# Reworking a helical minibinder against a 2Fe-2S ferredoxin-type domain

The target was a 2Fe-2S ferredoxin-type domain-containing protein from Actinomycetes, or possibly one domain of it. The binder was a 93-residue miniprotein of four helices.

Target sequence: MVFEHADAEADAPGDVPLLIVAEEAGVAAPSGCRMGICHACLTPLRSGQVTDLRSGEVHGEPGELIQTCVSAAAGPLSLDL

Starting binder: SIRAMIEMWINATRSMREHIRRMRGERDARRLIFKAFRDNLIDFFDDLPDDDDFTTAKTTITTIMDAVIDDGDADEMADALQAVIDIMQNLVQ

Structure prediction before any mutation:
């Protein structure tokens, strides 16, 4: 996956929250409850799709706000981070 | 516990304030993120037991965030979030 503002790349396993991927890559990312409740982690998706780890649903449109604490990569993607 | 949840919201609001400051050039996304955060924070206060302090905090937080939600710039939104932090810190002290 690509972090558009940090100009960084990382491997994003399909079962790891994107928030964790960003933090382990040293990319500043918003966070809060880490349980999908507070929405502090909302981040615009620039390209690609995500899997909601709670439901298994795959979704994603350009500019969609995603909850990085409960979403994982569903293939190549880029975030506004 | 209620105290632990309020402390989580304080930390989330600090993180949101920093995120808002990083989004100076992204007005539409910043506004949508701020609104989603505001709606979920107010929903949290709606689920708390009836208590005058919780009701006053909810009302004050709503007023503060609504004043900047439509027309606030990143600095005005960040200042509002700091005031929200201060209100919640008073609830747990």
């Amino acid at each position: 996956m690509v972090f558009e503002h940090a100009d960084a790349e990382a491997d994003a396993p399909g079962d790891v929250p994107l928030l964790i991927v960003a933090e382990e890559a040293g990319v500043a990312a918003p966070s809060g409850c880490r349980m999908g409740i507070c929405h502090a982690c909302l981040t615009p998706l620039r390209s690609g799709q995500v899997t909601d780890l709670r439901s298994g649903e795959v979704h994603g449109e350009p500019g969609e706000l995603i909850q990085t604490c409960v979403s994982a990569a569903a293939g190549p993607l880029s975030l506004d981070l | 516990s209620i105290r632990a949840m309020i402390e989580m919201w304080i930390n989330a609001t600090r993180s949101m304030r920093e995120h808002i400051r990083r989004m100076r050039g992204e007005r539409d996304a910043r506004r949508l993120i701020f609104k989603a955060f505001r709606d979920n924070l107010i929903d949290f206060f709606d689920d708390l037991p009836d208590d005058d302090d919780f009701t006053t905090a909810k009302t004050t937080i709503t007023t503060i965030m609504d004043a900047v939600i439509d027309d606030g710039d990143a600095d005005e939104m960040a200042d509002a979030l700091q005031a929200v932090i201060d209100i919640m810190q008073n609830l747990v002290q």

The site was mostly loop, centred on target residues Ala28 to Cys33 and Ile37 to Ala40. Beside these lay the strand residues Leu42, Pro44 and Leu65, with His5 and Asp80 at one edge. The binder met this surface with its first two helices and the loop between them. All structures and binding outcomes here were computed, and none was measured.

## 1. Trp9Tyr and Glu26Arg

Binder Trp9 lay against target Cys38, while Glu26 hydrogen-bonded to target His5 but sat near the like charge of Asp80. With Trp9Tyr and Glu26Arg, the binder was predicted to grip far better, and this became the working design.

Tyr9 still covered Cys38. Arg26 bonded to and rested on His5, and gave Asp80 a salt bridge and a backbone hydrogen bond. Nearby, binder Asn40 traded its bond to target His39 for one to the Ile37 backbone, and binder His19 and Ile33 let go of target Leu42. Turning repulsion into attraction probably helped, though neither change was tested alone.

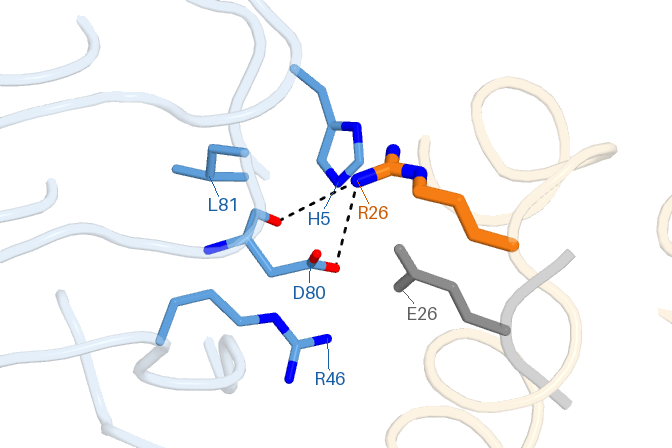
Glu26Arg beside target His5, Arg46, Asp80 and Leu81, with the old side chain gray, the new one orange and target residues blue. Only one of the repeated predictions is pictured each time, with dashes for its possible hydrogen bonds; the text goes by what most predictions agree on, which may be fewer bonds.

## 2. Ile85Val and Gln89Glu

The binder was altered by Ile85Val and Gln89Glu, at helix 4 positions with no lasting target contact. Its predicted grip tightened, and both changes were kept. Neither new residue reached the target, so the contacts did not explain the gain.

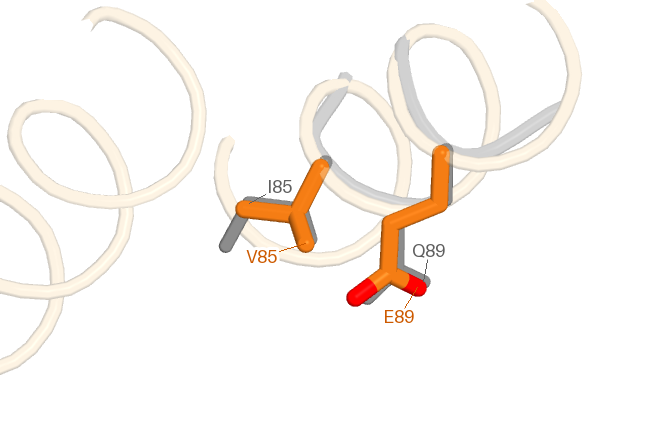
Ile85Val and Gln89Glu, with no target residue near enough to draw.

## 3. Arg22Lys and Arg26Glu

Binder Arg22 rested on target Ala28, and Arg26 held target His5 and Asp80. Under Arg22Lys and Arg26Glu, the modelled interaction was strongly disfavoured, and the working design stood.

No reliable binding mode emerged. Returning an acid to the neighbourhood of Asp80 was a likely cause, although the starting binder had docked with Glu26, so Lys22 or earlier changes may have contributed.

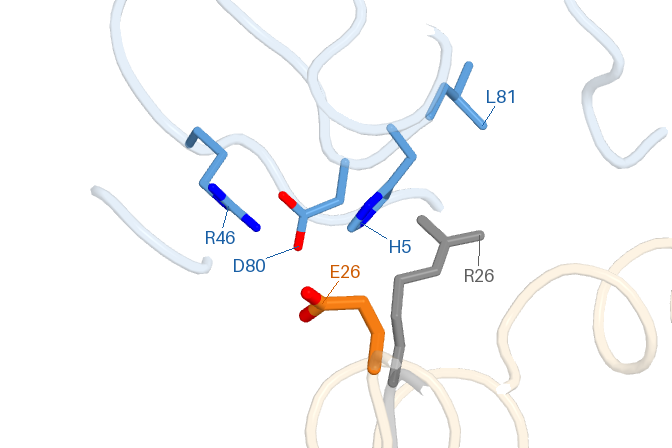
Arg26Glu near target His5, Arg46, Asp80 and Leu81.

## 4. Ser15Arg and Phe37Met

Binder Ser15 hydrogen-bonded to the backbone of target Ser31, and Phe37 covered target Ala40. With Ser15Arg and Phe37Met, the predicted grip was far worse, and both were discarded.

The binder could not be placed with confidence. Arginine may have been too long for a position so near the target backbone, or flexible methionine a poor substitute for the flat ring.

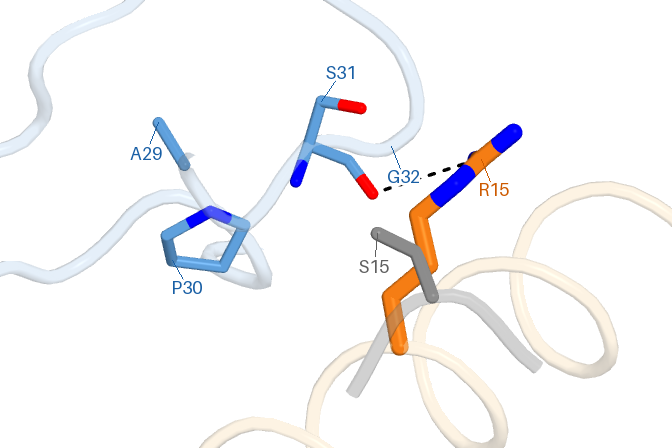
Ser15Arg beside target Ala29, Pro30, Ser31 and Gly32.

## 5. Ala29Ser

Ala29Ser altered a helix 2 residue that only grazed target Pro44, Arg46 and Asp80. The computed grip tightened, and the serine joined the working design.

Its hydroxyl hydrogen-bonded to Arg46 and Asp80, while binder Ile33 settled onto target Pro44. A small polar group apparently suited this charged edge better than a methyl.

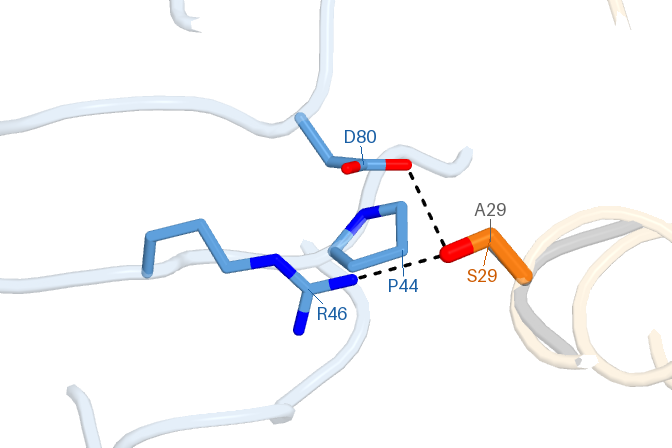
Ala29Ser with target Pro44, Arg46 and Asp80.

## 6. Asp51Ser

Binder Asp51 sat in a loop, clear of the target. Under Asp51Ser, the predicted interaction was essentially unaffected, and the change was not kept. Serine made no contact either, so this charge seemed to matter little.

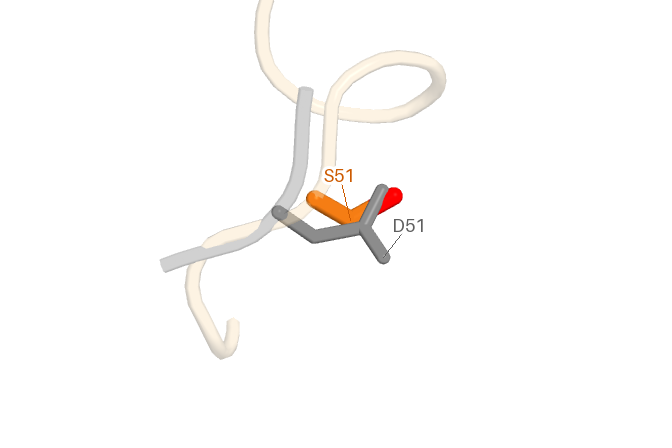
Asp51Ser, with no target residue in drawing range.

## 7. Met16Val, Ile20Met, Ile69Ala and Val84Ala

Of these binder positions, only Met16 steadily touched the target, at Ala40. With Met16Val, Ile20Met, Ile69Ala and Val84Ala, the binder was predicted to grip better, and all four were carried forward.

Val16 still met Ala40, the others stayed off the interface, and binder Ser29 actually lost its bond to target Asp80. A compact valine may have fitted more snugly, but the contacts gave no clear explanation.

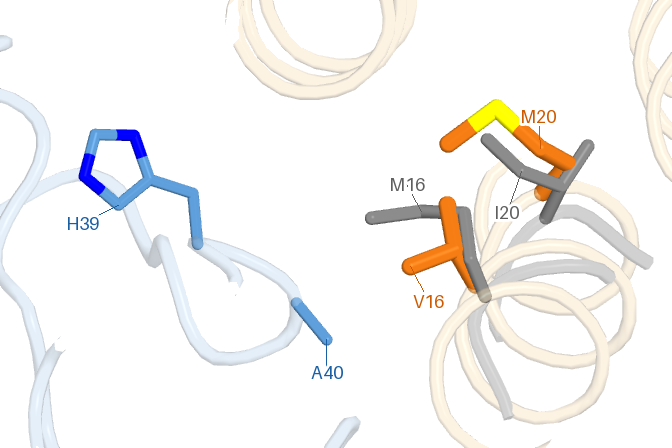
Met16Val and Ile20Met near target His39 and Ala40.

## 8. Ser15Lys, Arg26His, Leu32Met and Ile33Thr

Binder Ser15 bonded to target Ser31, Arg26 held His5 and Asp80, Leu32 brushed Leu65, and Ile33 lay on Pro44. The binder was altered by Ser15Lys, Arg26His, Leu32Met and Ile33Thr. Its predicted grip loosened sharply, and none was retained.

No dependable complex was obtained. Histidine, shorter and usually neutral, would hardly replace arginine's salt bridge, but a long lysine at 15 and a polar threonine at 33 were also suspects.

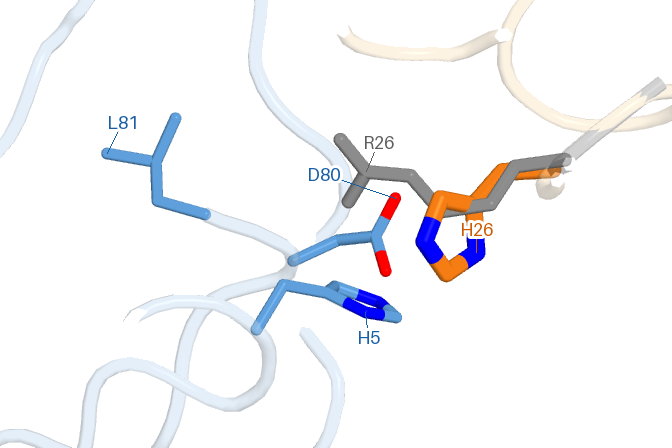
Arg26His, laid onto the earlier design's pose, with target His5, Asp80 and Leu81.

## 9. Glu18Asp, Asp46Ala, Phe54Tyr and Asn90Ala

These binder positions, spread over all four helices, had no stable contact with the target. Under Glu18Asp, Asp46Ala, Phe54Tyr and Asn90Ala, the modelled interaction stayed about the same, as did the working design. The replacements also remained off the interface, which probably explained the indifference.

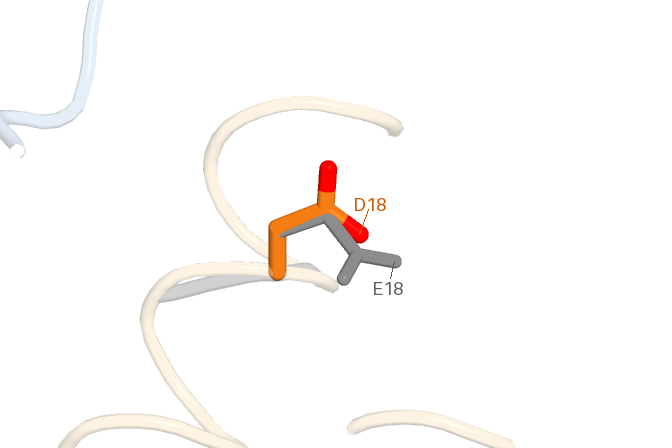
Glu18Asp, with no target residue close enough to show.

## 10. Met8Val, Met23Phe, Leu32Ile and Asn40Glu

Binder Met8 lay across target Cys33 and Cys38, while Met23 and Leu32 skimmed target Asp80 and Leu65 respectively. Binder Asn40 bonded to the target's Ile37 backbone and leaned on Cys38 and His39. With Met8Val, Met23Phe, Leu32Ile and Asn40Glu, the expected grip was far worse, and the set was dropped.

The binder's position became uncertain. Glutamate lacks asparagine's hydrogen-bond donor, and valine lacks methionine's reach; either might have undermined the hold around Cys38.

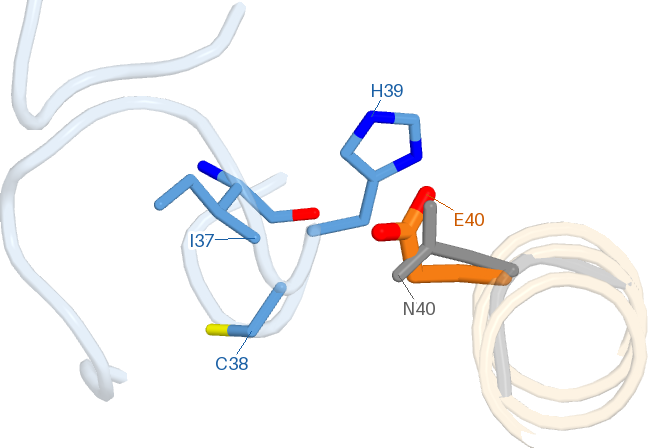
Asn40Glu, laid onto the earlier design's pose, with target Ile37, Cys38 and His39.

## 11. Asn40Gln

Asn40Gln lengthened the binder amide that engaged target Ile37, Cys38 and His39. The predicted grip loosened, so asparagine stayed.

Glutamine kept the same partners and the backbone bond, leaving the loss unexplained by contacts. Its extra methylene may have cost flexibility or strained a close fit.

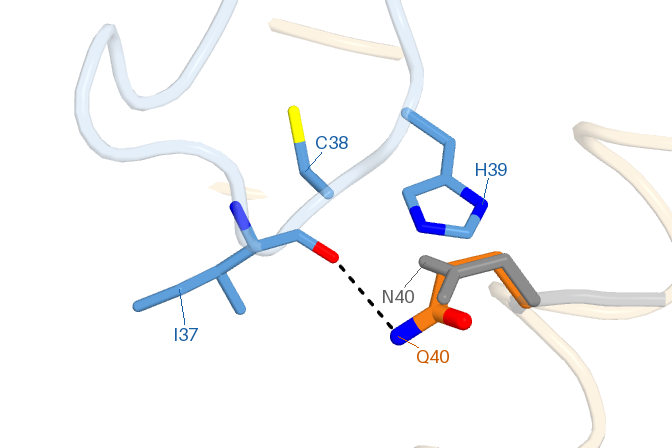
Asn40Gln against target Ile37, Cys38 and His39.

## 12. Met5Ala, Tyr9Glu, Ser29Asp and Ile33His

Binder Tyr9 covered target Cys38 and Ile33 covered Pro44; Met5 just reached target Ile37, and Ser29 now only grazed Pro44 and Asp80. Under Met5Ala, Tyr9Glu, Ser29Asp and Ile33His, the computed interaction was heavily disfavoured, and nothing was adopted.

No trustworthy arrangement was found. Polar groups had replaced nonpolar packing at 9 and 33, and an acid had arrived near Asp80, all plausible liabilities.

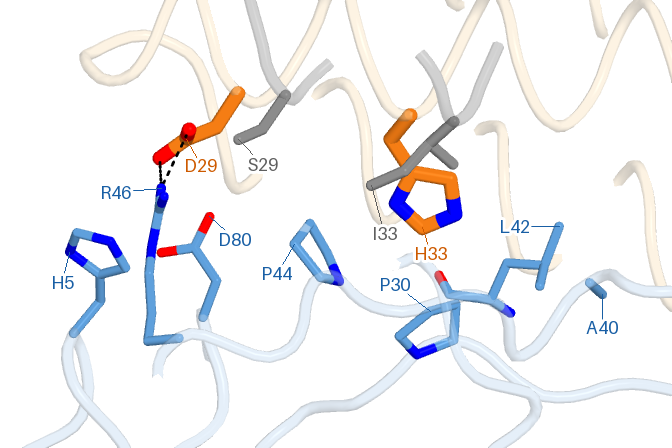
Ile33His and Ser29Asp among target residues including Leu42, Pro44, Arg46 and Asp80.

## 13. Tyr9Asp and Ala12Ser

Binder Tyr9 and Ala12 both pressed on target Cys38. With Tyr9Asp and Ala12Ser, the binder was predicted to grip worse, and the working design was unchanged.

Ser12 kept the contact, but Asp9 scarcely reached it. Binder Met8 and Asn40 also stopped packing there, although Asn40 gained a bond to the Cys38 backbone. Losing the ring over this cysteine was the likelier cost.

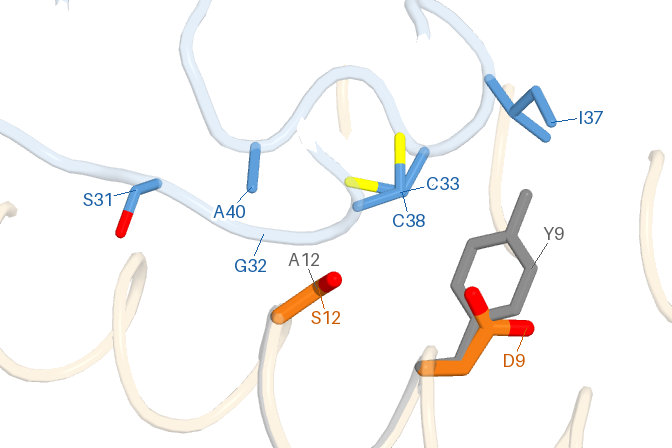
Ala12Ser and Tyr9Asp near target Cys33, Ile37, Cys38 and Ala40.

## 14. Leu32Ile and Ile33Val

Binder Leu32 lightly touched target Leu65, and Ile33 sat on target Pro44. After Leu32Ile and Ile33Val, the modelled grip remained much as it was, and the pair was not kept.

Ile32 now packed against Leu65, and Val33 still met Pro44. This nonpolar strand surface seemed to tolerate exchanges among branched aliphatic residues.

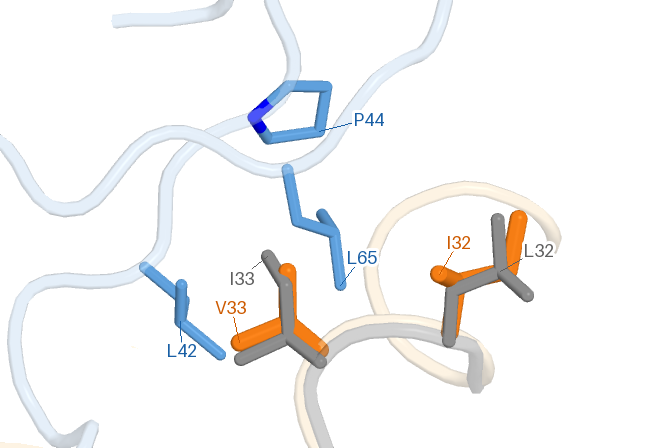
Ile33Val and Leu32Ile facing target Leu42, Pro44 and Leu65.

## 15. Ala12Val and Arg22Lys

Binder Ala12 was tucked against target Cys38, and Arg22 against target Ala28. Under Ala12Val and Arg22Lys, the predicted interaction was greatly disfavoured, and both were rejected.

The complex could not be modelled confidently. Valine's branch may have crowded the target loop where a methyl had fitted, though Lys22 could not be cleared.

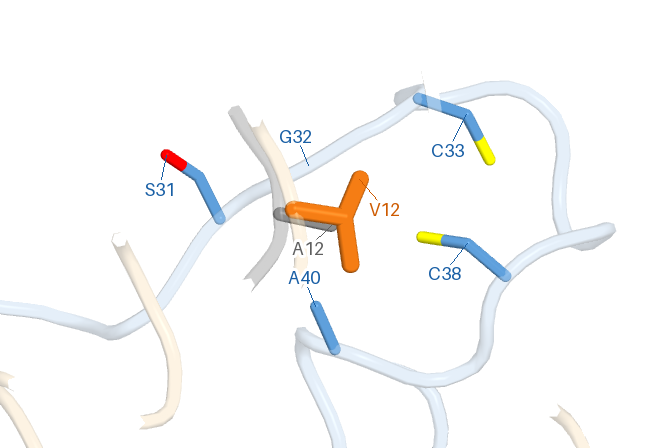
Ala12Val beside target Ser31, Gly32, Cys33, Cys38 and Ala40.

## 16. Tyr9Phe and Arg22Lys

Binder Tyr9 lay on target Cys38 and Arg22 on target Ala28. With Tyr9Phe and Arg22Lys, the computed grip was worse, and neither was carried forward.

Both replacements kept their partners. Binder Asn40 swapped packing on Cys38 for a backbone bond, Met8 reached target Ile37, and Ser29 regained target Asp80, none of which clearly explained the decline. Since Lys22 still allowed docking here, Val12 looked the larger problem in variant 15.

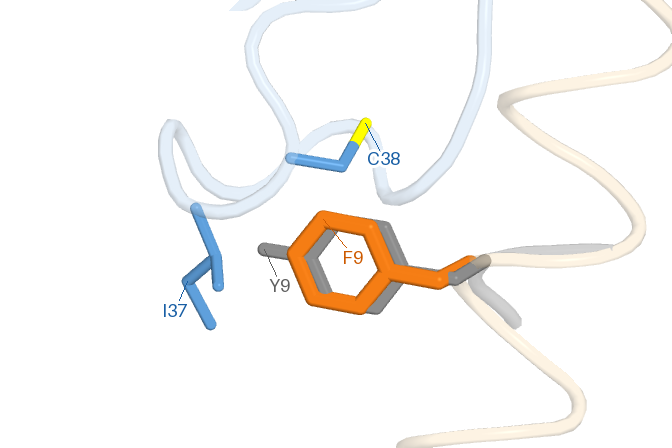
Tyr9Phe with target Ile37 and Cys38.

## 17. Ala12Ser

The binder was altered by Ala12Ser alone, where alanine touched target Cys38. Its predicted grip was about the same, and alanine was retained.

Serine packed there too, suggesting that size mattered more than polarity. It also pointed to Tyr9Asp as the main cost in variant 13.

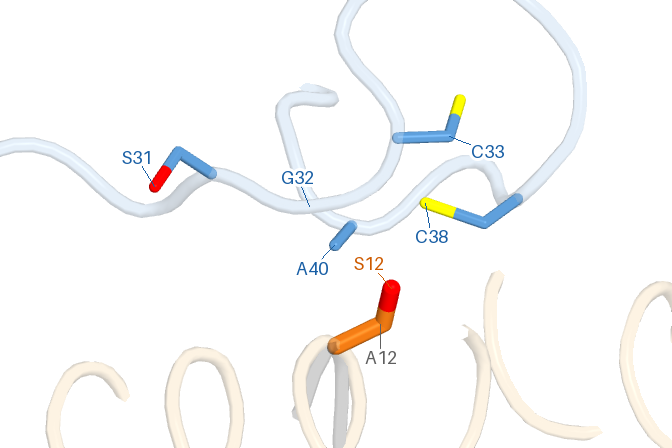
Ala12Ser near target Ser31, Gly32, Cys33, Cys38 and Ala40.

## 18. Tyr9Phe and Ser15Lys

Binder Tyr9 covered target Cys38, and Ser15 bonded to the target's Ser31 backbone. Under Tyr9Phe and Ser15Lys, the modelled interaction was strongly disfavoured, and the working design stood.

Phe9 stayed on Cys38, but binder Met8 and Asn40 no longer packed there, moving to target Ile37 and the Cys38 backbone respectively. Lys15 touched and bonded to Ser31, though no longer through its backbone. Phe9 had appeared in a milder loss, so the long lysine probably did much of the damage.

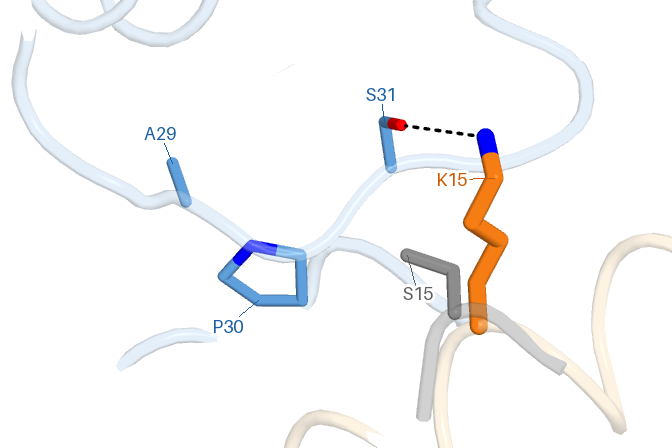
Ser15Lys beside target Ala29, Pro30 and Ser31.

## 19. Met5Leu and Ile33Met

Binder Met5 brushed target Ile37, and Ile33 rested on target Pro44. With Met5Leu and Ile33Met, the binder was predicted to grip worse, and both were set aside.

Leu5 made no persistent contact, and Met33 left Pro44 for target Pro30. Because valine had kept Pro44 without evident cost, a short branched shape seemed to suit position 33.

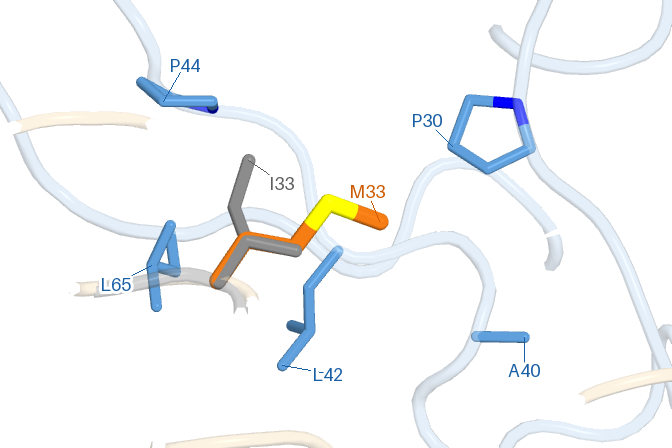
Ile33Met among target Pro30, Ala40, Leu42, Pro44 and Leu65.

## The resulting binder and what the target favoured

The best design was variant 7, which combined Trp9Tyr, Met16Val, Ile20Met, Glu26Arg, Ala29Ser, Ile69Ala, Val84Ala, Ile85Val and Gln89Glu. It was predicted to bind far better than the start, through a confidently modelled interface.

Final binder: SIRAMIEMYINATRSVREHMRRMRGRRDSRRLIFKAFRDNLIDFFDDLPDDDDFTTAKTTITTIMDAVADDGDADEMADALQAAVDIMENLVQ

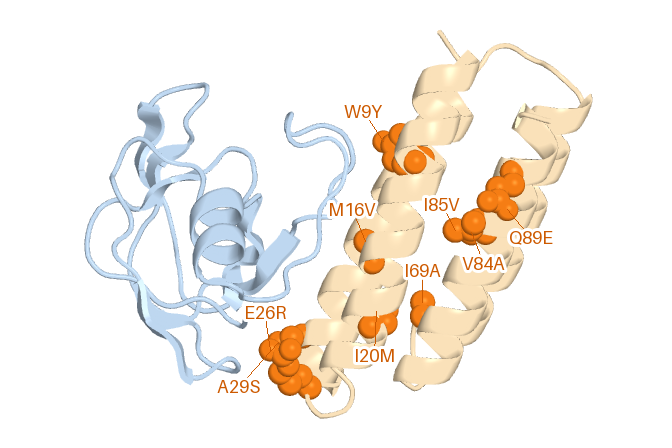
The final complex, with the target pale blue, the binder pale orange and side chains that differ from the start as orange spheres.

The predictions favoured close cover of the target's cysteine-bearing loop. Binder Met8 spanned target Cys33 and Cys38, while Cys38 also took a ring at binder position 9, tyrosine in the best design, and a small alanine or serine at 12. Binder Ser15 and Asn40 supplied short hydrogen-bonding groups to the target backbone at Ser31 and Ile37. Binder Val16 and Phe37 covered target Ala40, and His19 and Arg22 rested on target Pro30 and Ala28.

Toward the edge, the models preferred Arg26 against target His5 and Asp80, and isoleucine or valine at binder position 33 on target Pro44. Ser29 helped when introduced, although its hydrogen bonds did not persist.

The predictions argued against acids at binder positions 9, 26, 29 and 40, long basic residues at 15, branching at 12, and polar or long flexible residues at 33, though most of these appeared only alongside other changes. The cleanest warning was at binder position 40, where even one extra methylene weakened the predicted grip.